Mutating a Nanobody Against Acylphosphatase

The target is acylphosphatase from Chalcidoidea, possibly a single domain of it: MIIVDFLKKFEVHSSLILIFLLLIRQYATPEEKMTTIGVNFEVFGKVQGVFFRKFTASKAKELGLNGWCMNTNDGTVRGYIEGNMSKIDEMKNWLQYIGSPKSSILKAEFKNEKGLNNLTYHNFTIKK

The starting nanobody, numbered sequentially along its chain: QLQLVESGGGLVQPGGSLRLSCEASGFTFSTYNNGWYRQAPGKQRELVAFINDDDDKVYADSVKGRFTISRDNAKNTVYLQMNSLRPEDTAIYYCAKVVKYSSGPSFGGKTYWGKGTPVTVSS

Predicted structure:
């Protein structure tokens, strides 16, 4: 009740609300709009048989990233991630140094990093 | 107040040996892994050796058979025995500790780094 009375006293005009929303969007949008990127990755070390793909998918989902990952015949985990550049950087750090609980990461390689106009995946999947 | 202090670096001739030590303080647990990394001038930092809490070890191909990682939990110390040193082993060697933890529906972590100890292999 008091909140409704407060809004009425200020007579919030629809154009002022729109301007405010546009300003909020504009302020937030420049930071979000800096870059959307995609990058392929391959992770080396003790990374198979330690649920690495499962935790990679969970971490990608937490960061709002799309793509895929798979085990290779060479004992590595290979994949692709795309999304917001700052979240990609967080994911790169996780792939390089953290990984699943029982993993031991020797290195992570990143290739084909590129800017994207549109996301090419709508989720993150584990490939067989 | 988490600290990692490396020691044992220095100048050594090719074919020589060094033993690096990394003493940790302020760490109270739990699932944590220890690693030695190195960085040569103009190069990216690379893992040399890694040991997890189950005593599983991983070595870079370039050091297998020459370097041995070990630890003494009573002293909170991790060692890197470096034998048959080559000029290519010249770098700043960093101790790292990886602390891993649950983070909501996923798994997170943080890596703590020492200041580094320089190793030079030269005639």
């Amino acid at each position: 009740m008091i909140i409704v009375d407060f809004l009425k006293k200020f007579e919030v005009h629809s154009s002022l609300i729109l301007i405010f929303l546009l300003l909020i969007r504009q302020y937030a949008t420049p930071e979000e709009k800096m870059t959307t990127i995609g990058v392929n990755f391959e992770v080396f070390g003790k990374v198979q048989g330690v649920f690495f793909r499962k935790f990679t998918a969970s971490k990608a989902k937490e960061l709002g990233l799309n793509g895929w990952c798979m085990n290779t015949n060479d004992g590595t985990v290979r994949g692709y991630i795309e999304g917001n550049m700052s979240k990609i950087d967080e994911m790169k750090n996780w792939l390089q140094y953290i990984g699943s609980p029982k993993s031991s990461i020797l290195k992570a390689e990143f290739k084909n990093e590129k800017g994207l106009n549109n996301l090419t995946y709508h989720n993150f999947t584990i490939k067989k | 107040q988490l600290q990692l202090v490396e020691s044992g670096g220095g100048l050594v001739q090719p074919g020589g040996s060094l033993r690096l030590s990394c003493e940790a303080s302020g760490f109270t647990f739990s699932t944590y892994n220890n690693g030695w990394y190195r960085q040569a001038p103009g190069k990216q930092r690379e893992l040399v050796a890694f040991i997890n809490d189950d005593d599983d070890k991983v070595y870079a191909d370039s050091v297998k058979g020459r370097f041995t990682i070990s630890r003494d939990n009573a002293k909170n110390t991790v060692y890197l025995q470096m034998n048959s040193l080559r000029p290519e082993d010249t770098a700043i060697y960093y101790c790292a500790k990886v602390v891993k933890y649950s983070s909501g529906p996923s798994f997170g972590g943080k890596t703590y780094w020492g200041k580094g100890t320089p190793v030079t292999v030269s005639s």

All structures and binding effects here come from computation, not from measurement.

1. Problem: The starting nanobody is our template. What does K100T, in CDR3, do to it? Solution: Predicted binding is greatly reduced. Binder K100 hydrogen-bonds to the backbone of target I98, S100 and S103 and lies against target I98 and P101. With threonine, the nanobody cannot be placed reliably, probably because so short a side chain cannot reach those backbone groups.

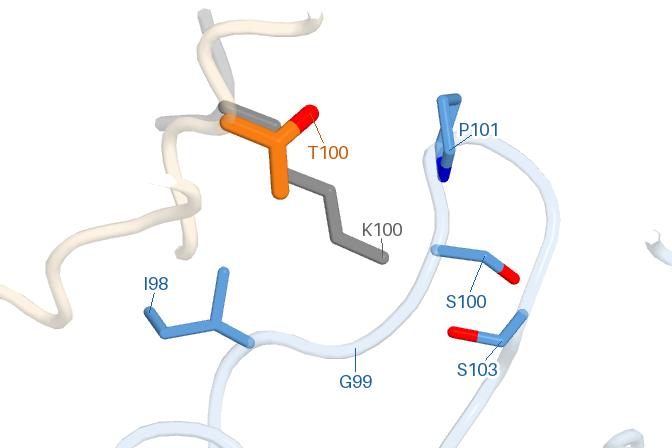
K100T laid onto the template's pose near target I98 to P101 and S103, with the old side chain gray, the new one orange and target residues blue. Throughout, dashed lines are the polar contacts of just the one model drawn; the text goes by what most predictions agree on, which may be fewer bonds.

2. Problem: What happens when CDR3 takes V98Y and T111W together? Solution: The pair is predicted to be very damaging. Binder V98 rests on target I98, and binder T111 grazes target Y97 and I98. The variant has no trustworthy pose. Two large rings may crowd this patch, but this step cannot separate their effects.

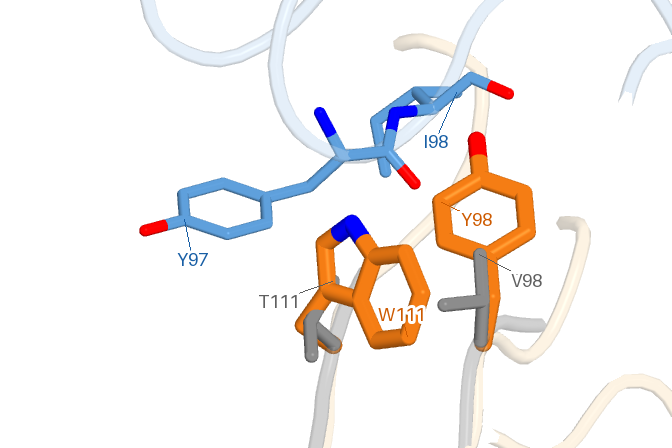
V98Y and T111W laid onto the template's pose, beside target Y97 and I98.

3. Problem: How does K100R fare? Solution: Predicted binding is essentially unchanged. Arginine still lies along target I98 and P101, and bonds to the backbone of target I98, P101 and S103. A long, positive hydrogen-bond donor seems to suit this loop. The template keeps lysine.

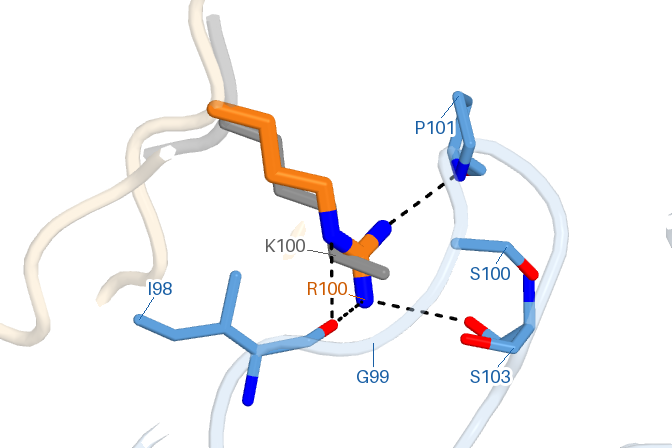
K100R with target I98 to P101 and S103.

4. Problem: What follows from D54W, in CDR2? Solution: Predicted affinity is lower. Binder D54 forms a salt bridge with target K102, which an uncharged tryptophan cannot do. That loss is a plausible cause, although the variant's placement is too uncertain to show new contacts.

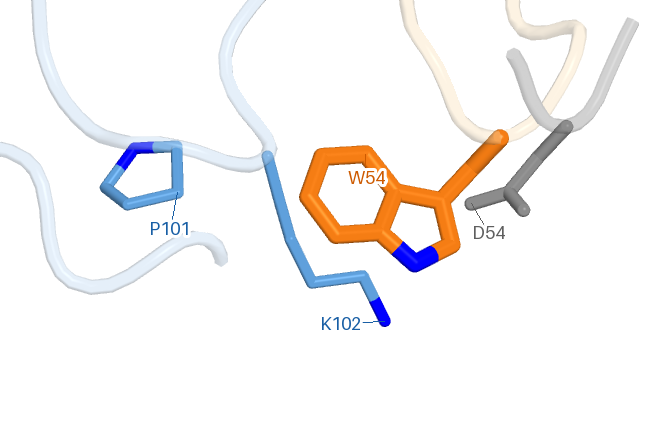
D54W with target P101 and K102.

5. Problem: And N52Y, nearby in CDR2? Solution: It underperforms in silico. Binder N52 only brushes target K102 and S104, and with tyrosine no dependable pose emerges. The ring may lack room, but the contacts do not settle the cause.

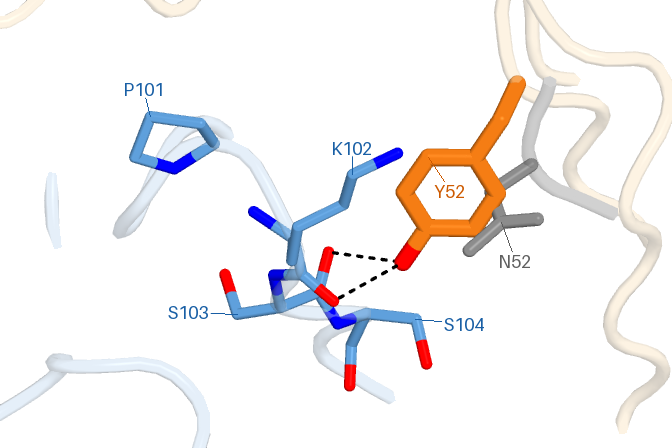
N52Y with target P101 to S104.

6. Problem: What does T111W do alone? Solution: It is predicted to be harmless, and the template stays. Where threonine made little contact, tryptophan leans on target Y97 and hydrogen-bonds to its backbone. However, binder Y37 loses its own contact with that tyrosine, perhaps cancelling the gain. The damage in step 2 therefore points to V98Y, alone or in combination.

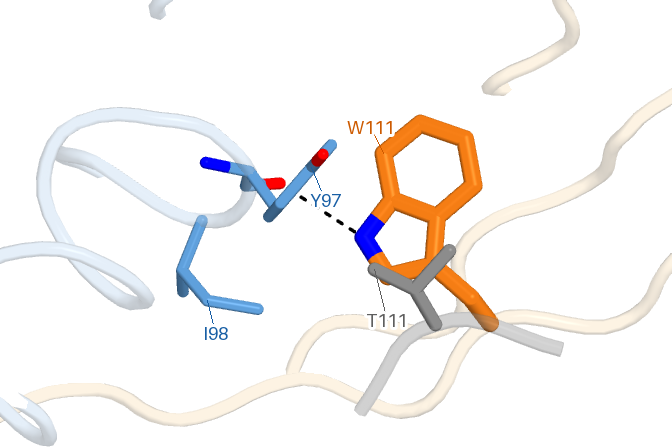
T111W with target Y97 and I98.

7. Problem: How do V98I and K110P act together in CDR3? Solution: Predicted affinity is much lower. In the template, binder V98 sits against target I98, which binder K110 only skims. The variant cannot be positioned with confidence. Proline restricts the backbone and might distort the loop, but either mutation could be responsible.

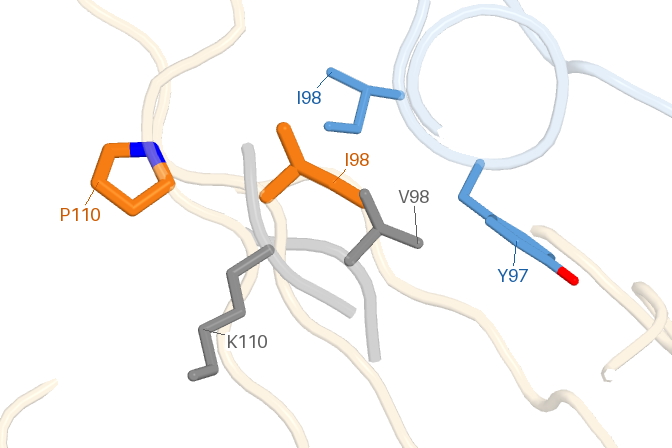
V98I and K110P with target Y97 and I98.

8. Problem: What should we expect from K100A with G109M? Solution: The variant underperforms severely in silico and has no reliable pose. Alanine cannot supply the side-chain hydrogen bonds of binder K100, and methionine adds bulk where binder G109 scarcely met target I98. Step 1 suggests that losing lysine could suffice, though neither mutation is isolated here.

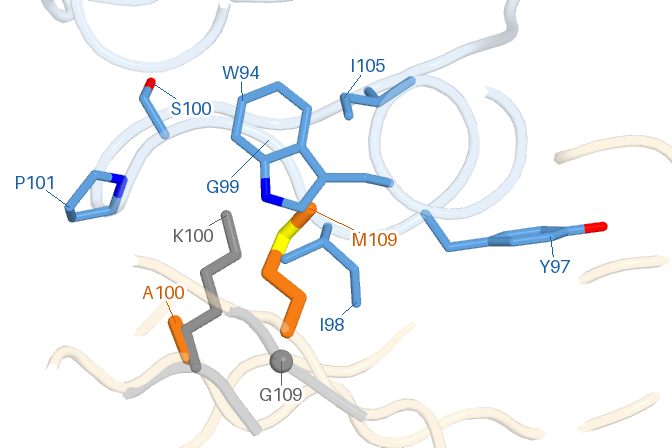
K100A and G109M laid onto the template's pose, near target W94, Y97 to P101 and I105.

9. Problem: What about G109W with T111K? Solution: This combination is predicted to be very harmful. Binder G109 and T111 both lightly touch target I98, and the threonine also target Y97. The new contacts are uncertain, so added bulk, added charge and lost glycine flexibility all remain possible causes.

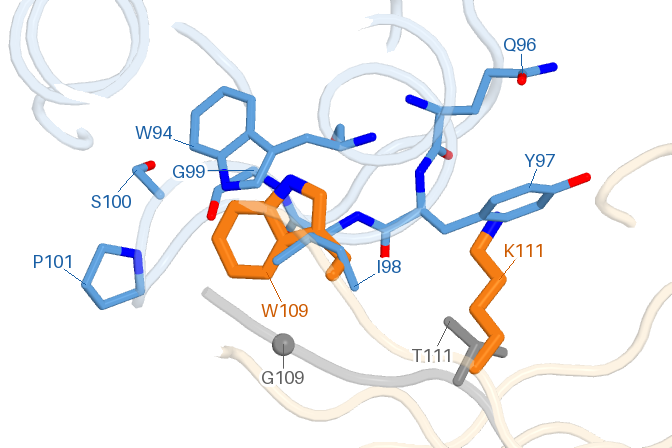
G109W and T111K laid onto the template's pose, near target W94 and Q96 to P101.

10. Problem: What comes of S102W with G108S, both in CDR3? Solution: Predicted binding is greatly improved. Binder S102 had no lasting contact, whereas W102 rests against F55 on a target helix. Binder G108 only grazed target W94 and I98, whereas S108 hydrogen-bonds to target K59. Binder D56 also gains packing against its salt-bridge partner, target K46. Aromatic burial and the new polar bond may both contribute, and the two mutations enter the template together.

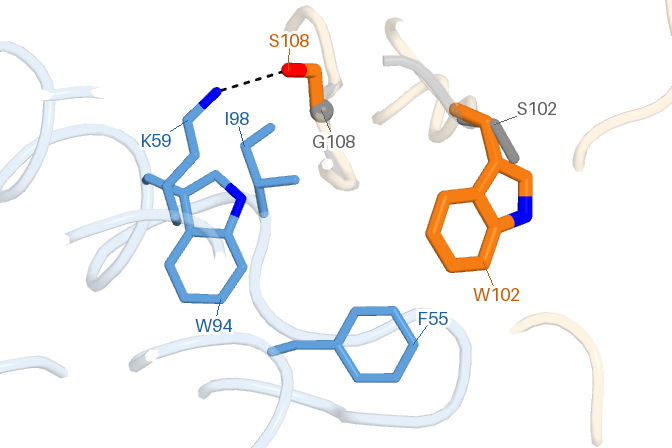
S102W and G108S with target F55, K59, W94 and I98.

11. Problem: How does the template respond to V58I, in CDR2? Solution: Predicted affinity is higher. Binder V58 contacts target L106, and isoleucine keeps that contact while reaching target S104. The extra carbon probably fills a small gap, outweighing the loss of packing between binder D56 and target K46. The mutation is carried forward.

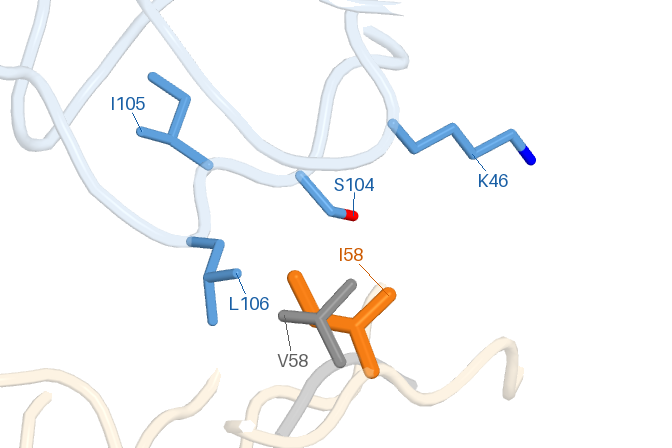
V58I with target K46 and S104 to L106.

12. Problem: What is the effect of T111P? Solution: It is predicted to be harmful. Threonine's faint contacts with target Y97 and I98 give way to faint ones with target N93 and I98, and binder K100 no longer lies against target P101. Proline may shift CDR3 while offering little in return.

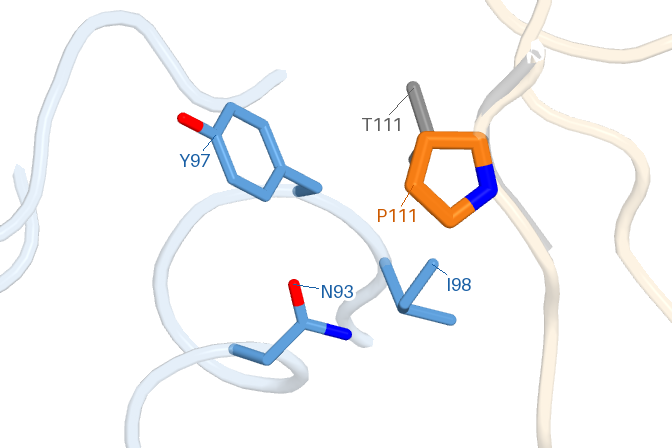
T111P with target N93, Y97 and I98.

13. Problem: What does K100V do in the current template? Solution: Predicted binding is sharply reduced, and no convincing pose remains. Binder K100 here bonds to the backbone of target I98, S100, P101 and S103. Valine is short and has no side-chain donor, which supports the inference that this position needs both reach and hydrogen bonding.

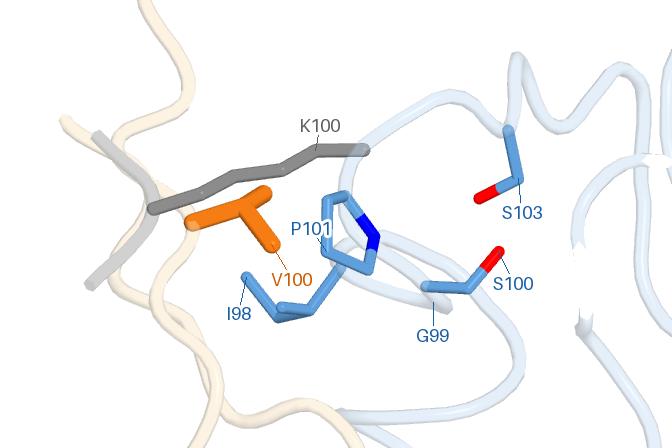
K100V laid onto the template's pose, near target I98 to P101 and S103.

14. Problem: How does F107G, in CDR3, turn out? Solution: It is predicted to be highly damaging. Binder F107 nestles among target F55, S100 and P101 and makes a backbone hydrogen bond with target W94. The glycine variant has no well-defined placement, presumably because it lacks the ring that bridges the target's helix and loop, and perhaps because CDR3 loosens.

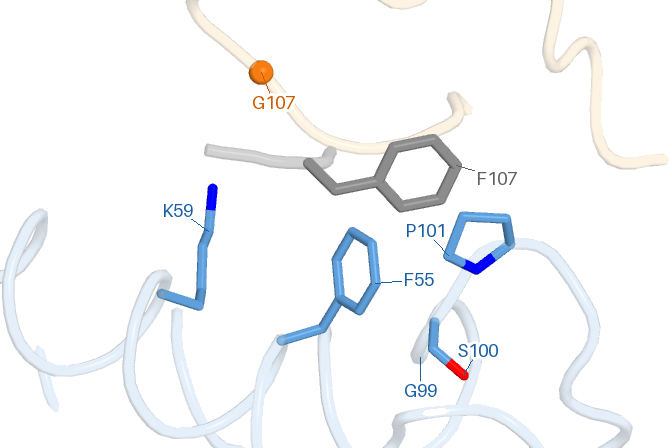
F107G laid onto the template's pose, near target F55, K59 and G99 to P101.

15. Problem: Where does S106K lead? Solution: It is predicted to be tolerated, without gain. Binder S106 touches target K59 and E62 and hydrogen-bonds to the latter. Lysine lies against that glutamate and forms a salt bridge, but backbone hydrogen bonds disappear between binder P105 and target S58, and between binder F107 and target W94. The trade appears even, and serine stays.

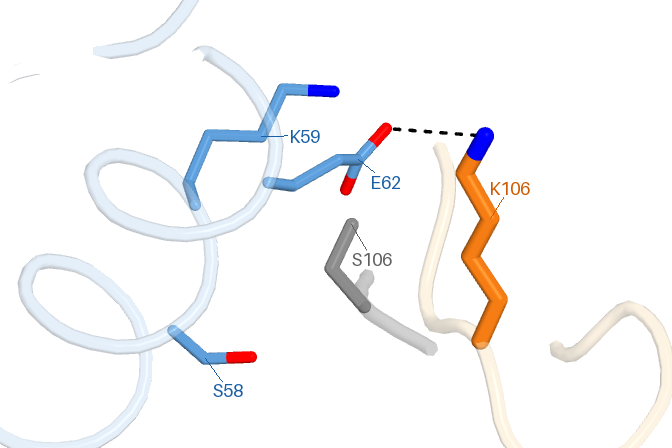
S106K with target S58, K59 and E62.

16. Problem: What does T111V bring? Solution: It outperforms the template in silico and is kept. Threonine only skimmed target Y97 and I98, while the similarly shaped but nonpolar valine settles against the tyrosine. Unlike tryptophan in step 6, it preserves the contact of binder Y37 with target Y97, which may explain the difference.

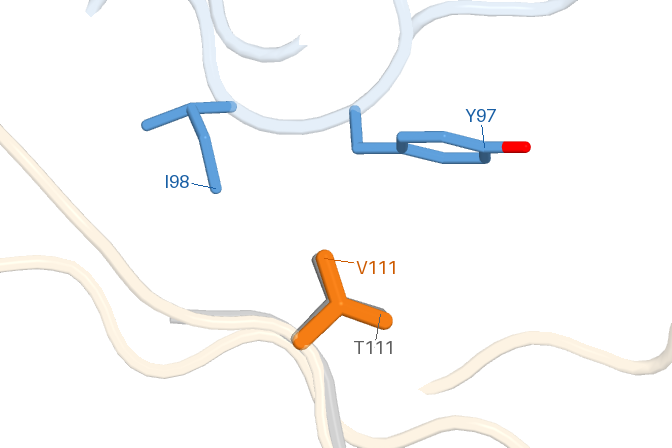
T111V with target Y97 and I98.

17. Problem: What does V98I do by itself? Solution: Predicted binding is about unchanged, so valine remains. In this template, either side chain makes only glancing contact with target Y97 and I98. That makes K110P the likelier culprit in step 7, although the template has changed since.

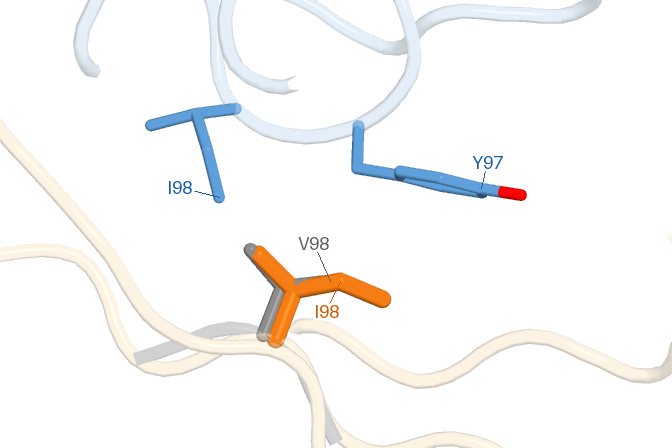
V98I with target Y97 and I98.

18. Problem: How does W102Y compare with the template? Solution: It is predicted to be harmless but no better. Tyrosine rests on target F55 as tryptophan does, and binder S106 gains contact with target S58. Either aromatic ring seems to serve, and the template retains tryptophan.

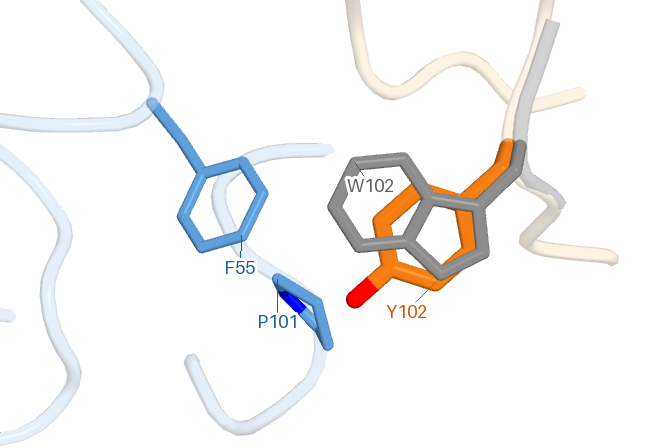
W102Y with target F55 and P101.

The best design of the series carries V58I, S102W, G108S and T111V. It far outperforms the start in silico, and its interface is predicted with confidence.

Its sequence: QLQLVESGGGLVQPGGSLRLSCEASGFTFSTYNNGWYRQAPGKQRELVAFINDDDDKIYADSVKGRFTISRDNAKNTVYLQMNSLRPEDTAIYYCAKVVKYWSGPSFSGKVYWGKGTPVTVSS

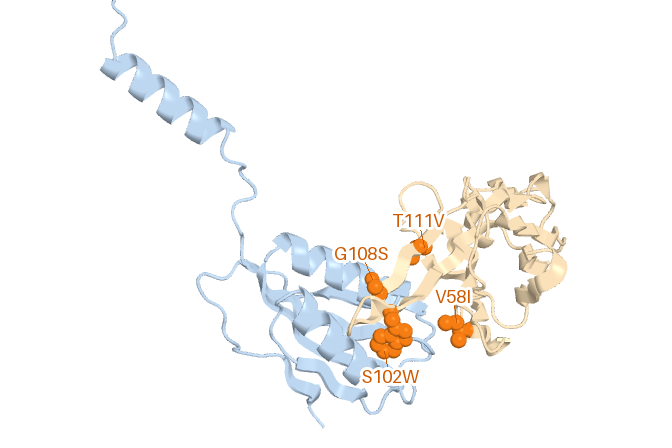
The whole final complex, with the target pale blue, the binder pale orange and the side chains that differ from the start as orange spheres.

What, then, does this target want from a binder? In CDR3, the predictions favor lysine or arginine at 100, bonding to the target backbone from I98 to S103, and phenylalanine at 107, between target F55 and P101. They also favor an aromatic ring at binder 102 against target F55, paired with serine at binder 108 bonding to target K59. A small nonpolar valine at binder 111 joins the nanobody's framework Y37 and W113 around target Y97, and either serine or lysine at binder 106 suits target E62.

In CDR2, the favored design has aspartates at 54 and 56 facing target K102 and K46, and isoleucine at 58, which covers target S104 and L106 alongside binder F50 and L47.

The predictions argue against short side chains at binder 100, glycine at 107, proline at 111, tyrosine at 52 and tryptophan at 54. Tyrosine at binder 98, bulk at 109, proline at 110 and lysine at 111 are also suspect, though they appear only in paired mutations.